Recognition of a cytidyltransferase-like protein by a minibinder

The target was a cytidyltransferase-like domain-containing protein from Candidatus Jorgensenbacteria bacterium, possibly a single domain of the full protein. Its site combined helical and loop surfaces, with nonpolar side chains among polar and charged ones.

Target sequence: MIIKFSQLPQLRKSLRNKKVVFAGGTFDLFHRGHIESFKNLRRFGDVVVIGVSSDKRVQERKGLNRPILSEKDRLVIVDSIKYVDYALLAPNPAKNKPVPTMRILAILKPDIFITIDKKWVPFRKNVESLNVKLKIIPRGNINSTSRLISKITKRYHK

Starting binder sequence: MDENQRYILMLFIWRKDGSLKASRTVKGLRPSELEEAKREAEEYVRSLGDKDLEYSILIAKSL

A model of the two together, with the target as the first chain:
Amino acid sequence: MIIKFSQLPQLRKSLRNKKVVFAGGTFDLFHRGHIESFKNLRRFGDVVVIGVSSDKRVQERKGLNRPILSEKDRLVIVDSIKYVDYALLAPNPAKNKPVPTMRILAILKPDIFITIDKKWVPFRKNVESLNVKLKIIPRGNINSTSRLISKITKRYHK
Amino acid sequence: MDENQRYILMLFIWRKDGSLKASRTVKGLRPSELEEAKREAEEYVRSLGDKDLEYSILIAKSL
Repeated sequence: MIIKFSQLPQLRKSLRNKKVVFAGGTFDLFHRGHIESFKNLRRFGDVVVIGVSSDKRVQERKGLNRPILSEKDRLVIVDSIKYVDYALLAPNPAKNKPVPTMRILAILKPDIFITIDKKWVPFRKNVESLNVKLKIIPRGNINSTSRLISKITKRYHK
Repeated sequence: MDENQRYILMLFIWRKDGSLKASRTVKGLRPSELEEAKREAEEYVRSLGDKDLEYSILIAKSL
């Protein structure tokens, strides 16, 4: 089910007796590795909530040529995966605001936040102060968006 | 306002390149203490004397 960021307080209330797993990401050119990671999230709780990065956030992190798919398309694709209970678009990054995922965690307060991004290591104490467990797992390299783009570019020369 | 509600204030301090320089967390804040805690956080950033630093403040309800 697609929800808005503004609906997180209502969602938190409805999930008060459930073990909630949260993960975030770009999920640009969707591939089998994304599906396997979502399936694995089911091992850690009753409810899987996925945060999809905004186009603005992706451009800030990866440059103007990314994302390939719009945030609307990426959100719909993620929500269509059978292992995902809720999907939301993360808020746009803004000056003088915490990083978008930290804003989600402060309201949703999942039991566990799972990420492949080691940039979360310095935020461990901040995340844990919300009574959220931070779990950083290795990145799988199967069918990455960058590898797919490289393969297409090499084959088609346009 | 619920006077029994407690809050967490997090201060994040960012370098010009967008990396995290430091963070500070204050727990157990009463509603009446939030404005002073925000002022103290902002004063701390100014006391560092580095105009290239940026910061953000997150206020969250305690469980």

On the target, helices supplied Met102, Ala106, Pro122, Phe123, Lys125, Asn126, Ser129 and Leu130, while loops supplied Lys95 through Val99 and Lys109. The 63-residue binder faced this site mainly with three β-strands, and all mutations were made in the binder. Every structure and outcome described here was computed, and none was measured in an assay.

1. The first candidate combined Ile57Ser and Leu58Phe on the third strand. Ile57 had only grazed target Asn96 and Pro98, whereas Leu58 lay against Pro98, Met102 and Ala106. The pair came out far behind the starting design in the prediction, with no reliable binding arrangement. A rigid ring may have crowded the leucine's space, or serine may have weakened the strand.

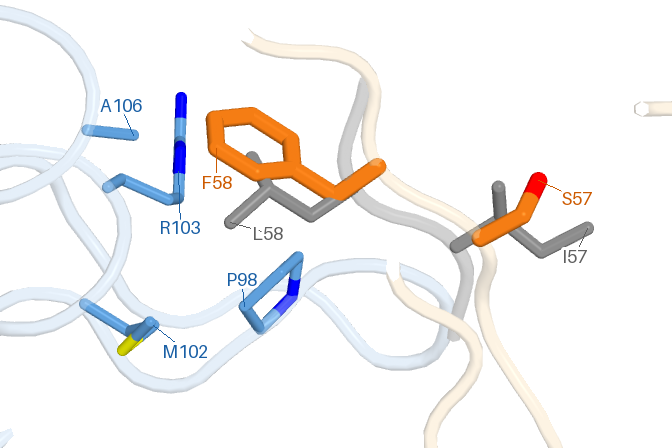
Leu58Phe and Ile57Ser near target Pro98, Met102, Arg103 and Ala106, with old side chains gray, new ones orange and target residues blue. Dashes in these pictures mark polar contacts in a single prediction; the text goes by what most predictions agree on, which may be fewer bonds.

2. Phe12Glu was paired with Glu54Gln. Phe12, on the first strand, had nestled among target Pro98, Met102, Phe123 and Asn126, while Glu54, in a loop, had no lasting contact. A large predicted loss followed, and the binder's placement became uncertain. Burying a carboxylate among mostly nonpolar groups would be costly, although the two mutations could not be judged separately.

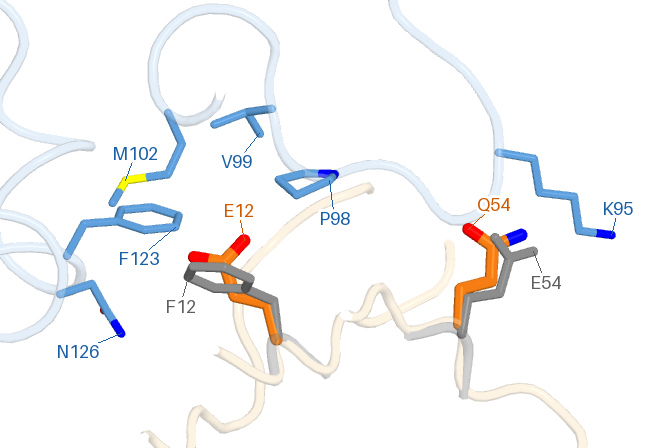
Phe12Glu and Glu54Gln laid onto the earlier design's pose, with target Lys95, Pro98, Met102, Phe123 and Asn126.

3. Phe12Gly removed the same ring from between target Pro98, Met102, Phe123 and Asn126, again alongside Glu54Gln in the loop. This candidate fell far behind in the prediction and had no dependable docking position. Glycine would leave a gap and favors strands poorly, but the shared Glu54Gln could have contributed to both losses.

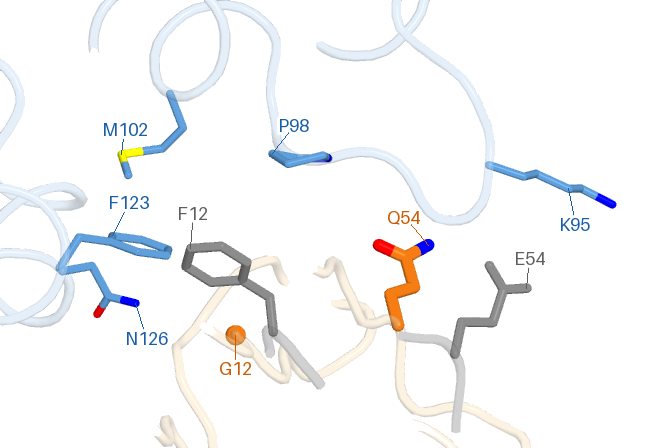
Phe12Gly and Glu54Gln with target Lys95, Pro98, Met102, Phe123 and Asn126.

4. Met10Trp and Ser23Leu altered the first and second strands. Met10 had rested on target Asn126 and Leu130, and Ser23 had hydrogen-bonded to Asn126. The predicted loss was large, and no convincing complex emerged. Leucine has no hydroxyl to keep that bond, and tryptophan may have been too bulky beside the target helix.

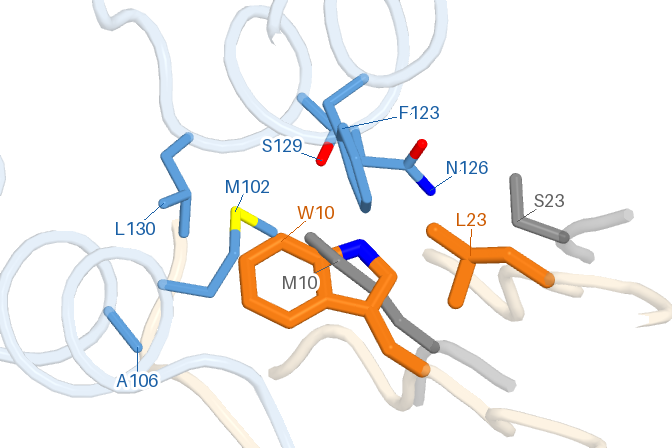
Met10Trp and Ser23Leu near target Met102, Phe123, Asn126 and Leu130.

5. Leu58Met alone replaced the branched side chain touching target Pro98, Met102 and Ala106 with an unbranched one. It came out behind in the prediction. Methionine reached the same partners, so the contacts did not explain the loss, though its flexible chain may have fitted less snugly.

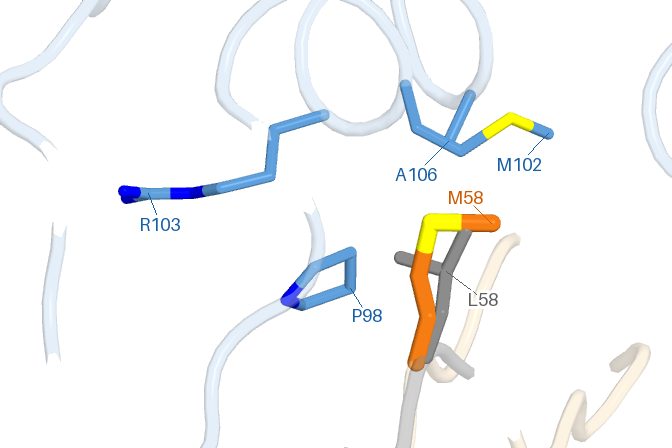
Leu58Met beside target Pro98, Met102, Arg103 and Ala106.

6. Leu58Tyr put a phenol ring in place of the leucine lying on target Pro98, Met102 and Ala106. The result was a large predicted loss, with no well-defined binding mode. Taken with the phenylalanine and methionine candidates, this suggested a space suited to a compact aliphatic group.

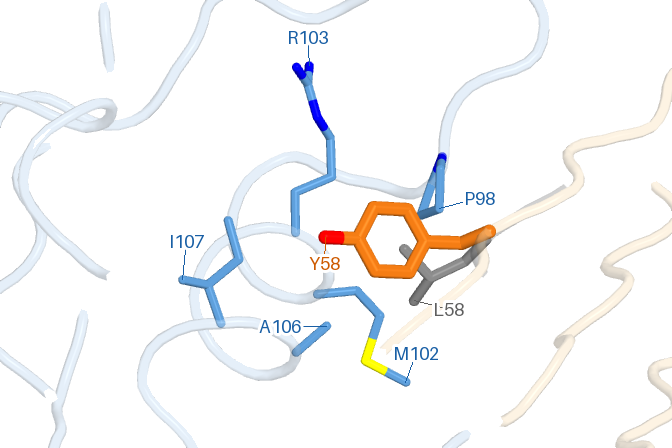
Leu58Tyr with target Pro98, Met102, Arg103, Ala106 and Ile107.

7. Ser56Arg and Lys61Tyr both lay on the third strand. Ser56 had sat against the target's Asn96, Lys97 and Pro98, and Lys61 had made a backbone hydrogen bond to target Lys109. The prediction put the candidate far behind and could not place it securely. A long, positive arginine might have suited a close approach to this lysine-bearing loop poorly, but its effect was not isolated.

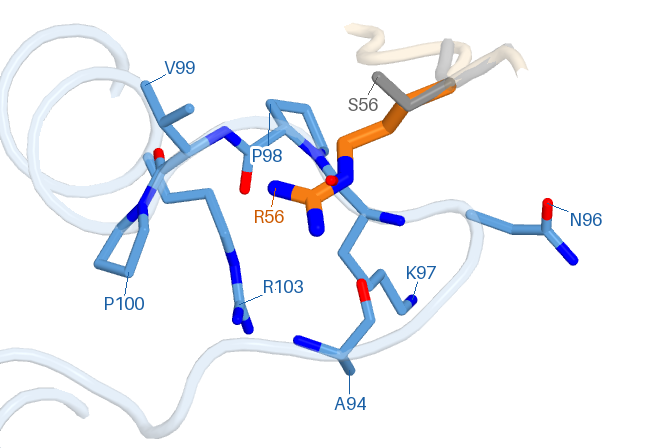
Ser56Arg laid onto the earlier design's pose, near target Asn96, Lys97, Pro98 and Arg103.

8. Leu58Phe returned, now with Lys61Pro. The old residues had provided packing on target Pro98, Met102 and Ala106 and the backbone bond to Lys109, respectively. A large predicted loss resulted, without a trustworthy model of the complex. Besides possible crowding by the ring, proline lacks an amide hydrogen and could have distorted the end of the strand.

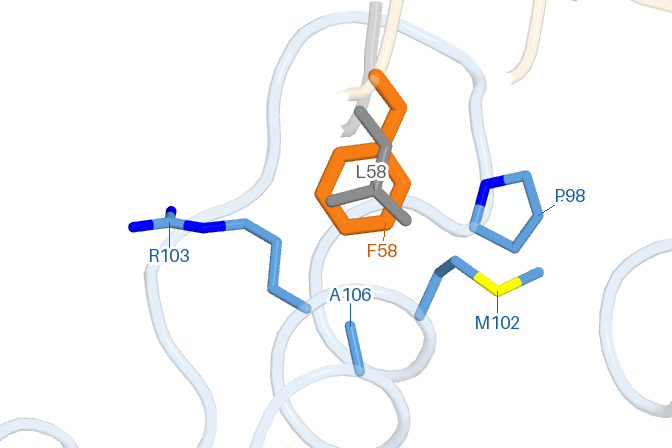
Leu58Phe beside target Pro98, Met102, Arg103 and Ala106.

9. Glu54His changed only the loop glutamate, which had made no steady contact with the target. It came out far behind in the prediction, its placement unresolved. The contacts offered no explanation, although losing a negative charge near the target's lysine-rich loop might have mattered. Glu54Gln also removed that charge, so the losses in candidates 2 and 3 could not be assigned to position 12 alone.

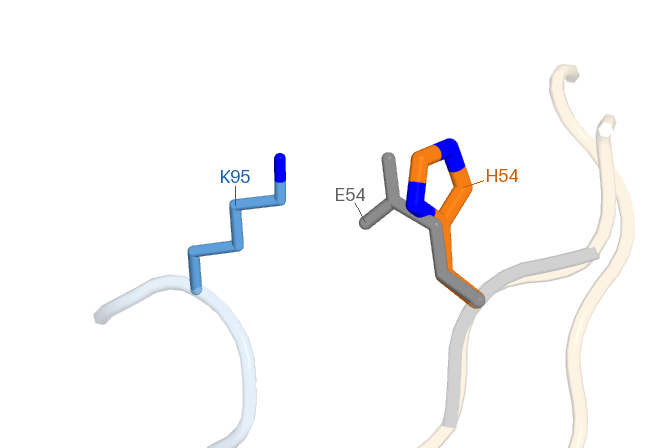
Glu54His laid onto the earlier design's pose, with target Lys95.

10. Thr25Ile on the second strand was combined with Leu63Tyr at the C-terminus. Thr25 had hydrogen-bonded to target Asn126, and Leu63 had leaned on Lys109. The pair came out ahead in the prediction and became the best design so far. Ile25 gave up the hydrogen bond but packed along target Lys125, Asn126 and Ser129, while Tyr63 stayed on Lys109. Isoleucine retains threonine's strand-friendly branching with more nonpolar surface, and a ring can cover a lysine's methylene groups, so either mutation could have helped.

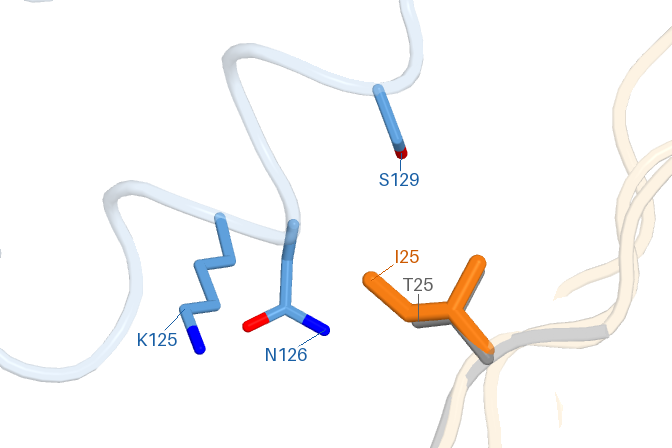
Thr25Ile beside target Lys125, Asn126 and Ser129.

11. Trp14Tyr, added to that design, reduced the size of a first-strand ring that had contacted target Val99 and Phe123. It brought a predicted gain and was carried forward with Ile25 and Tyr63 as the best design so far. Tyr14 only brushed target Lys97, Pro98 and Val99, so added contact did not account for the result. Perhaps the smaller ring let the neighboring side chains settle more comfortably.

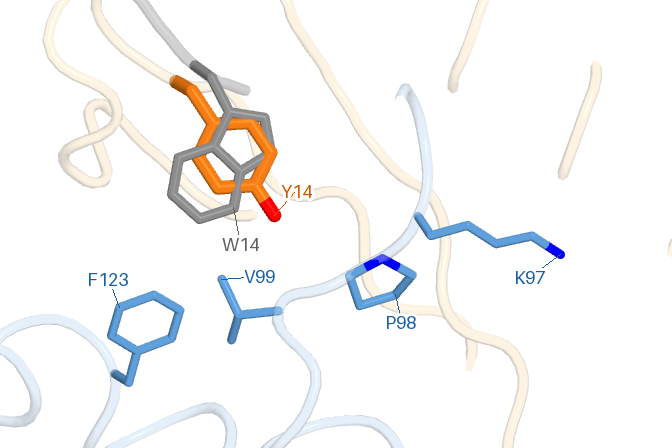
Trp14Tyr with target Lys97, Pro98, Val99 and Phe123.

12. Leu58Lys replaced a leucine that now rested on target Pro98 and Ala106. The candidate trailed the best design so far by a wide margin in the prediction, and no reliable docking was found. Lysine would bring an unbranched chain and a positive charge to a nonpolar patch near target Arg103, probably a poor match in both shape and chemistry.

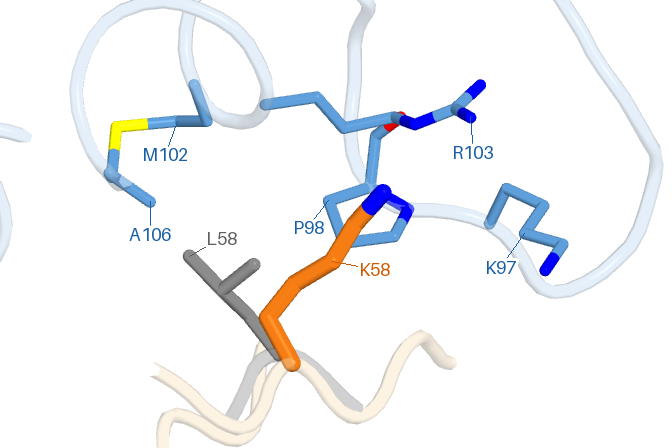
Leu58Lys laid onto the earlier design's pose, near target Pro98, Met102, Arg103 and Ala106.

13. Ile8Asn and Ile25Glu made two strand positions polar. Ile8 had lightly touched target Ser129 and Leu130, and Ile25 had covered Lys125, Asn126 and Ser129. The predicted loss was large, leaving the binding geometry in doubt. Both mutations removed branched, nonpolar side chains, which may have cost strand stability as well as packing.

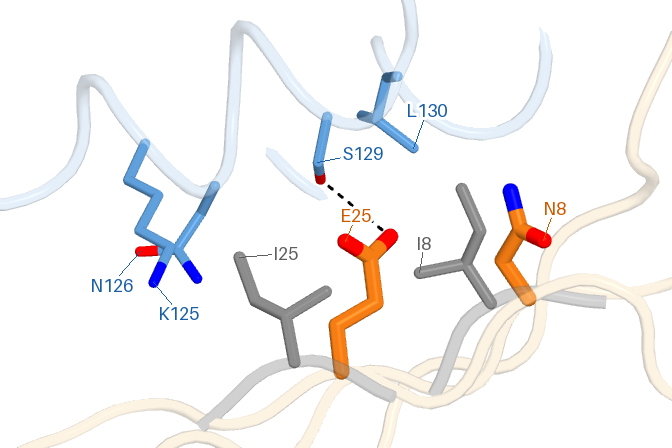
Ile25Glu and Ile8Asn with target Lys125, Asn126, Ser129 and Leu130.

14. Phe12Leu and Tyr63Ile exchanged two rings for aliphatic groups. Phe12 had spanned target Pro98, Met102, Phe123 and Asn126, and Tyr63 had lain on Lys109. This candidate came out far behind in the prediction. Leu12 merely skimmed Pro98 and Asn126, and Ile63 left Lys109 for a faint contact with target Asn131. Nonpolar character alone apparently could not replace the reach of the rings, though their separate contributions remained unknown.

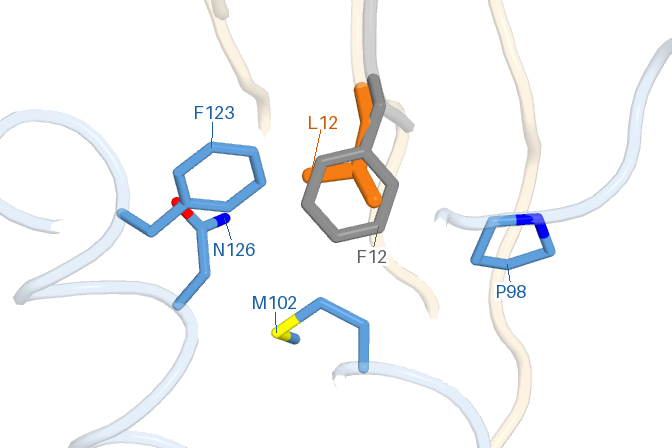
Phe12Leu beside target Pro98, Met102, Phe123 and Asn126.

15. Met10Leu accompanied Tyr63Phe. Met10 by now reached target Met102, Asn126 and Leu130, while Tyr63 contacted Lys109. The outcome was a predicted loss. Phe63 stayed on Lys109, but Leu10 kept only Leu130; elsewhere, binder Ile8 gained packing on target Ser129 and Ile25 lost Asn126. Leucine's shorter reach was a plausible cause, although the missing tyrosine hydroxyl could also have mattered.

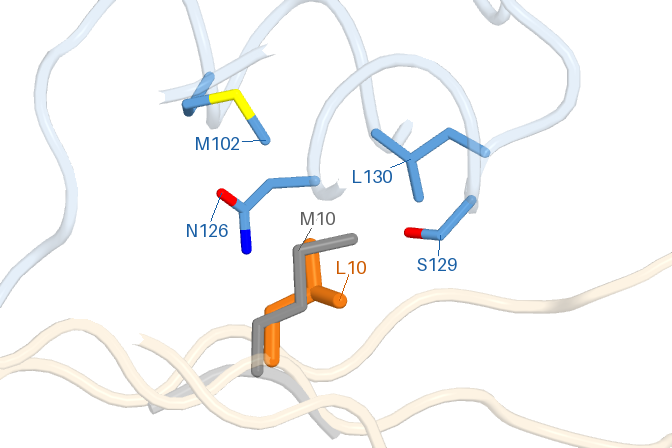
Met10Leu with target Met102, Asn126, Ser129 and Leu130.

16. Ile57Trp enlarged a third-strand residue that had made only glancing contact with target Asn96 and Pro98. The prediction placed it behind the best design so far. Trp57 made the same faint contacts, which left the loss unexplained. Like serine earlier, tryptophan lacked isoleucine's β-branching and may have supported the strand less well.

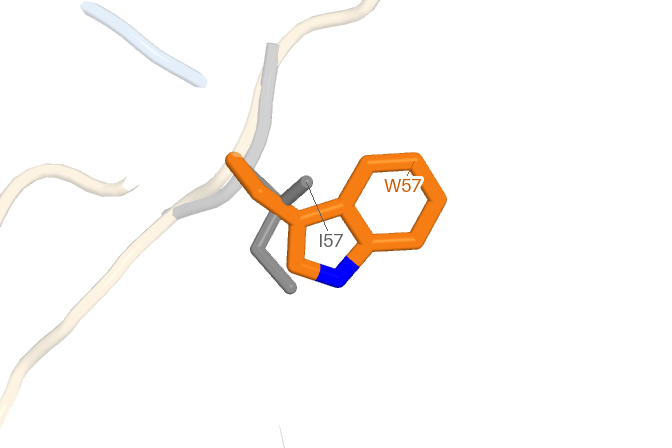
Ile57Trp, with no target residue close enough to be drawn.

17. Ser56Asp introduced a negative charge where serine had fitted against target Asn96, Lys97 and Pro98. It produced a large predicted loss. Asp56 kept Lys97 and formed a salt bridge with target Arg103, but lost Asn96 and Pro98. Binder Leu58 also lost Pro98, while Tyr14 gained packing on it. The ion pair apparently did not repay the disturbed fit, and with the arginine candidate this suggested a preference for a small, neutral residue.

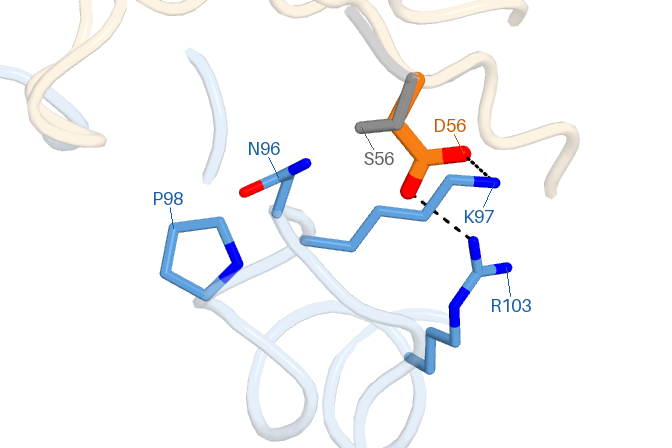
Ser56Asp near target Asn96, Lys97, Pro98 and Arg103.

The best design overall was candidate 11, carrying Trp14Tyr, Thr25Ile and Leu63Tyr. It came out far ahead of the starting design in the prediction, and its interface was modelled with confidence.

Final binder sequence: MDENQRYILMLFIYRKDGSLKASRIVKGLRPSELEEAKREAEEYVRSLGDKDLEYSILIAKSY

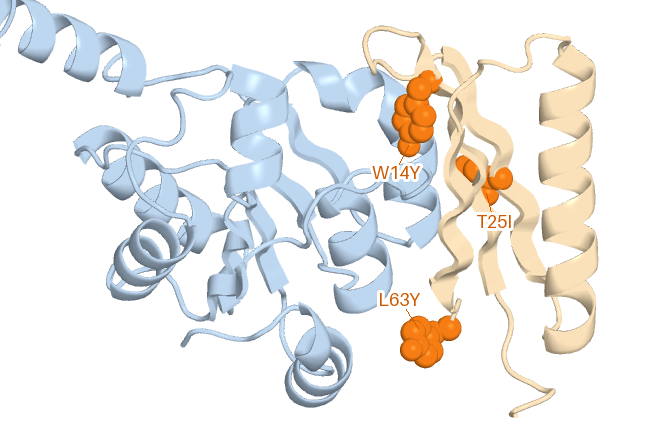
The final complex, with the target pale blue, the binder pale orange and side chains that differ from the start as orange spheres.

The predictions favored a binder with a closely fitted nonpolar center: an aromatic Phe12 among target Pro98, Met102, Phe123 and Asn126, a long, flexible Met10 reaching Met102, Asn126 and Leu130, and a compact Leu58 on Pro98 and Ala106. The evidence was most direct for Leu58, since the other two were changed only in pairs. Around this center they favored a small, neutral Ser56 against the target loop, a branched Ile25 along Lys125, Asn126 and Ser129, a ring at position 63 on Lys109, and tyrosine over tryptophan at position 14. The best model also retained hydrogen bonds from Ser23 to target Asn126 and from the Lys61 backbone to Lys109, with binder Leu20 packing on Pro122 and Phe123, Lys27 on Ser129 and Ala60 on Ala106.

The predictions disfavored rings, charge or an unbranched chain at binder position 58, charge at position 56 even when it made a salt bridge, and candidates that gave up the ring at position 12. They also favored keeping Glu54 and Ile57, although neither made much contact with the target.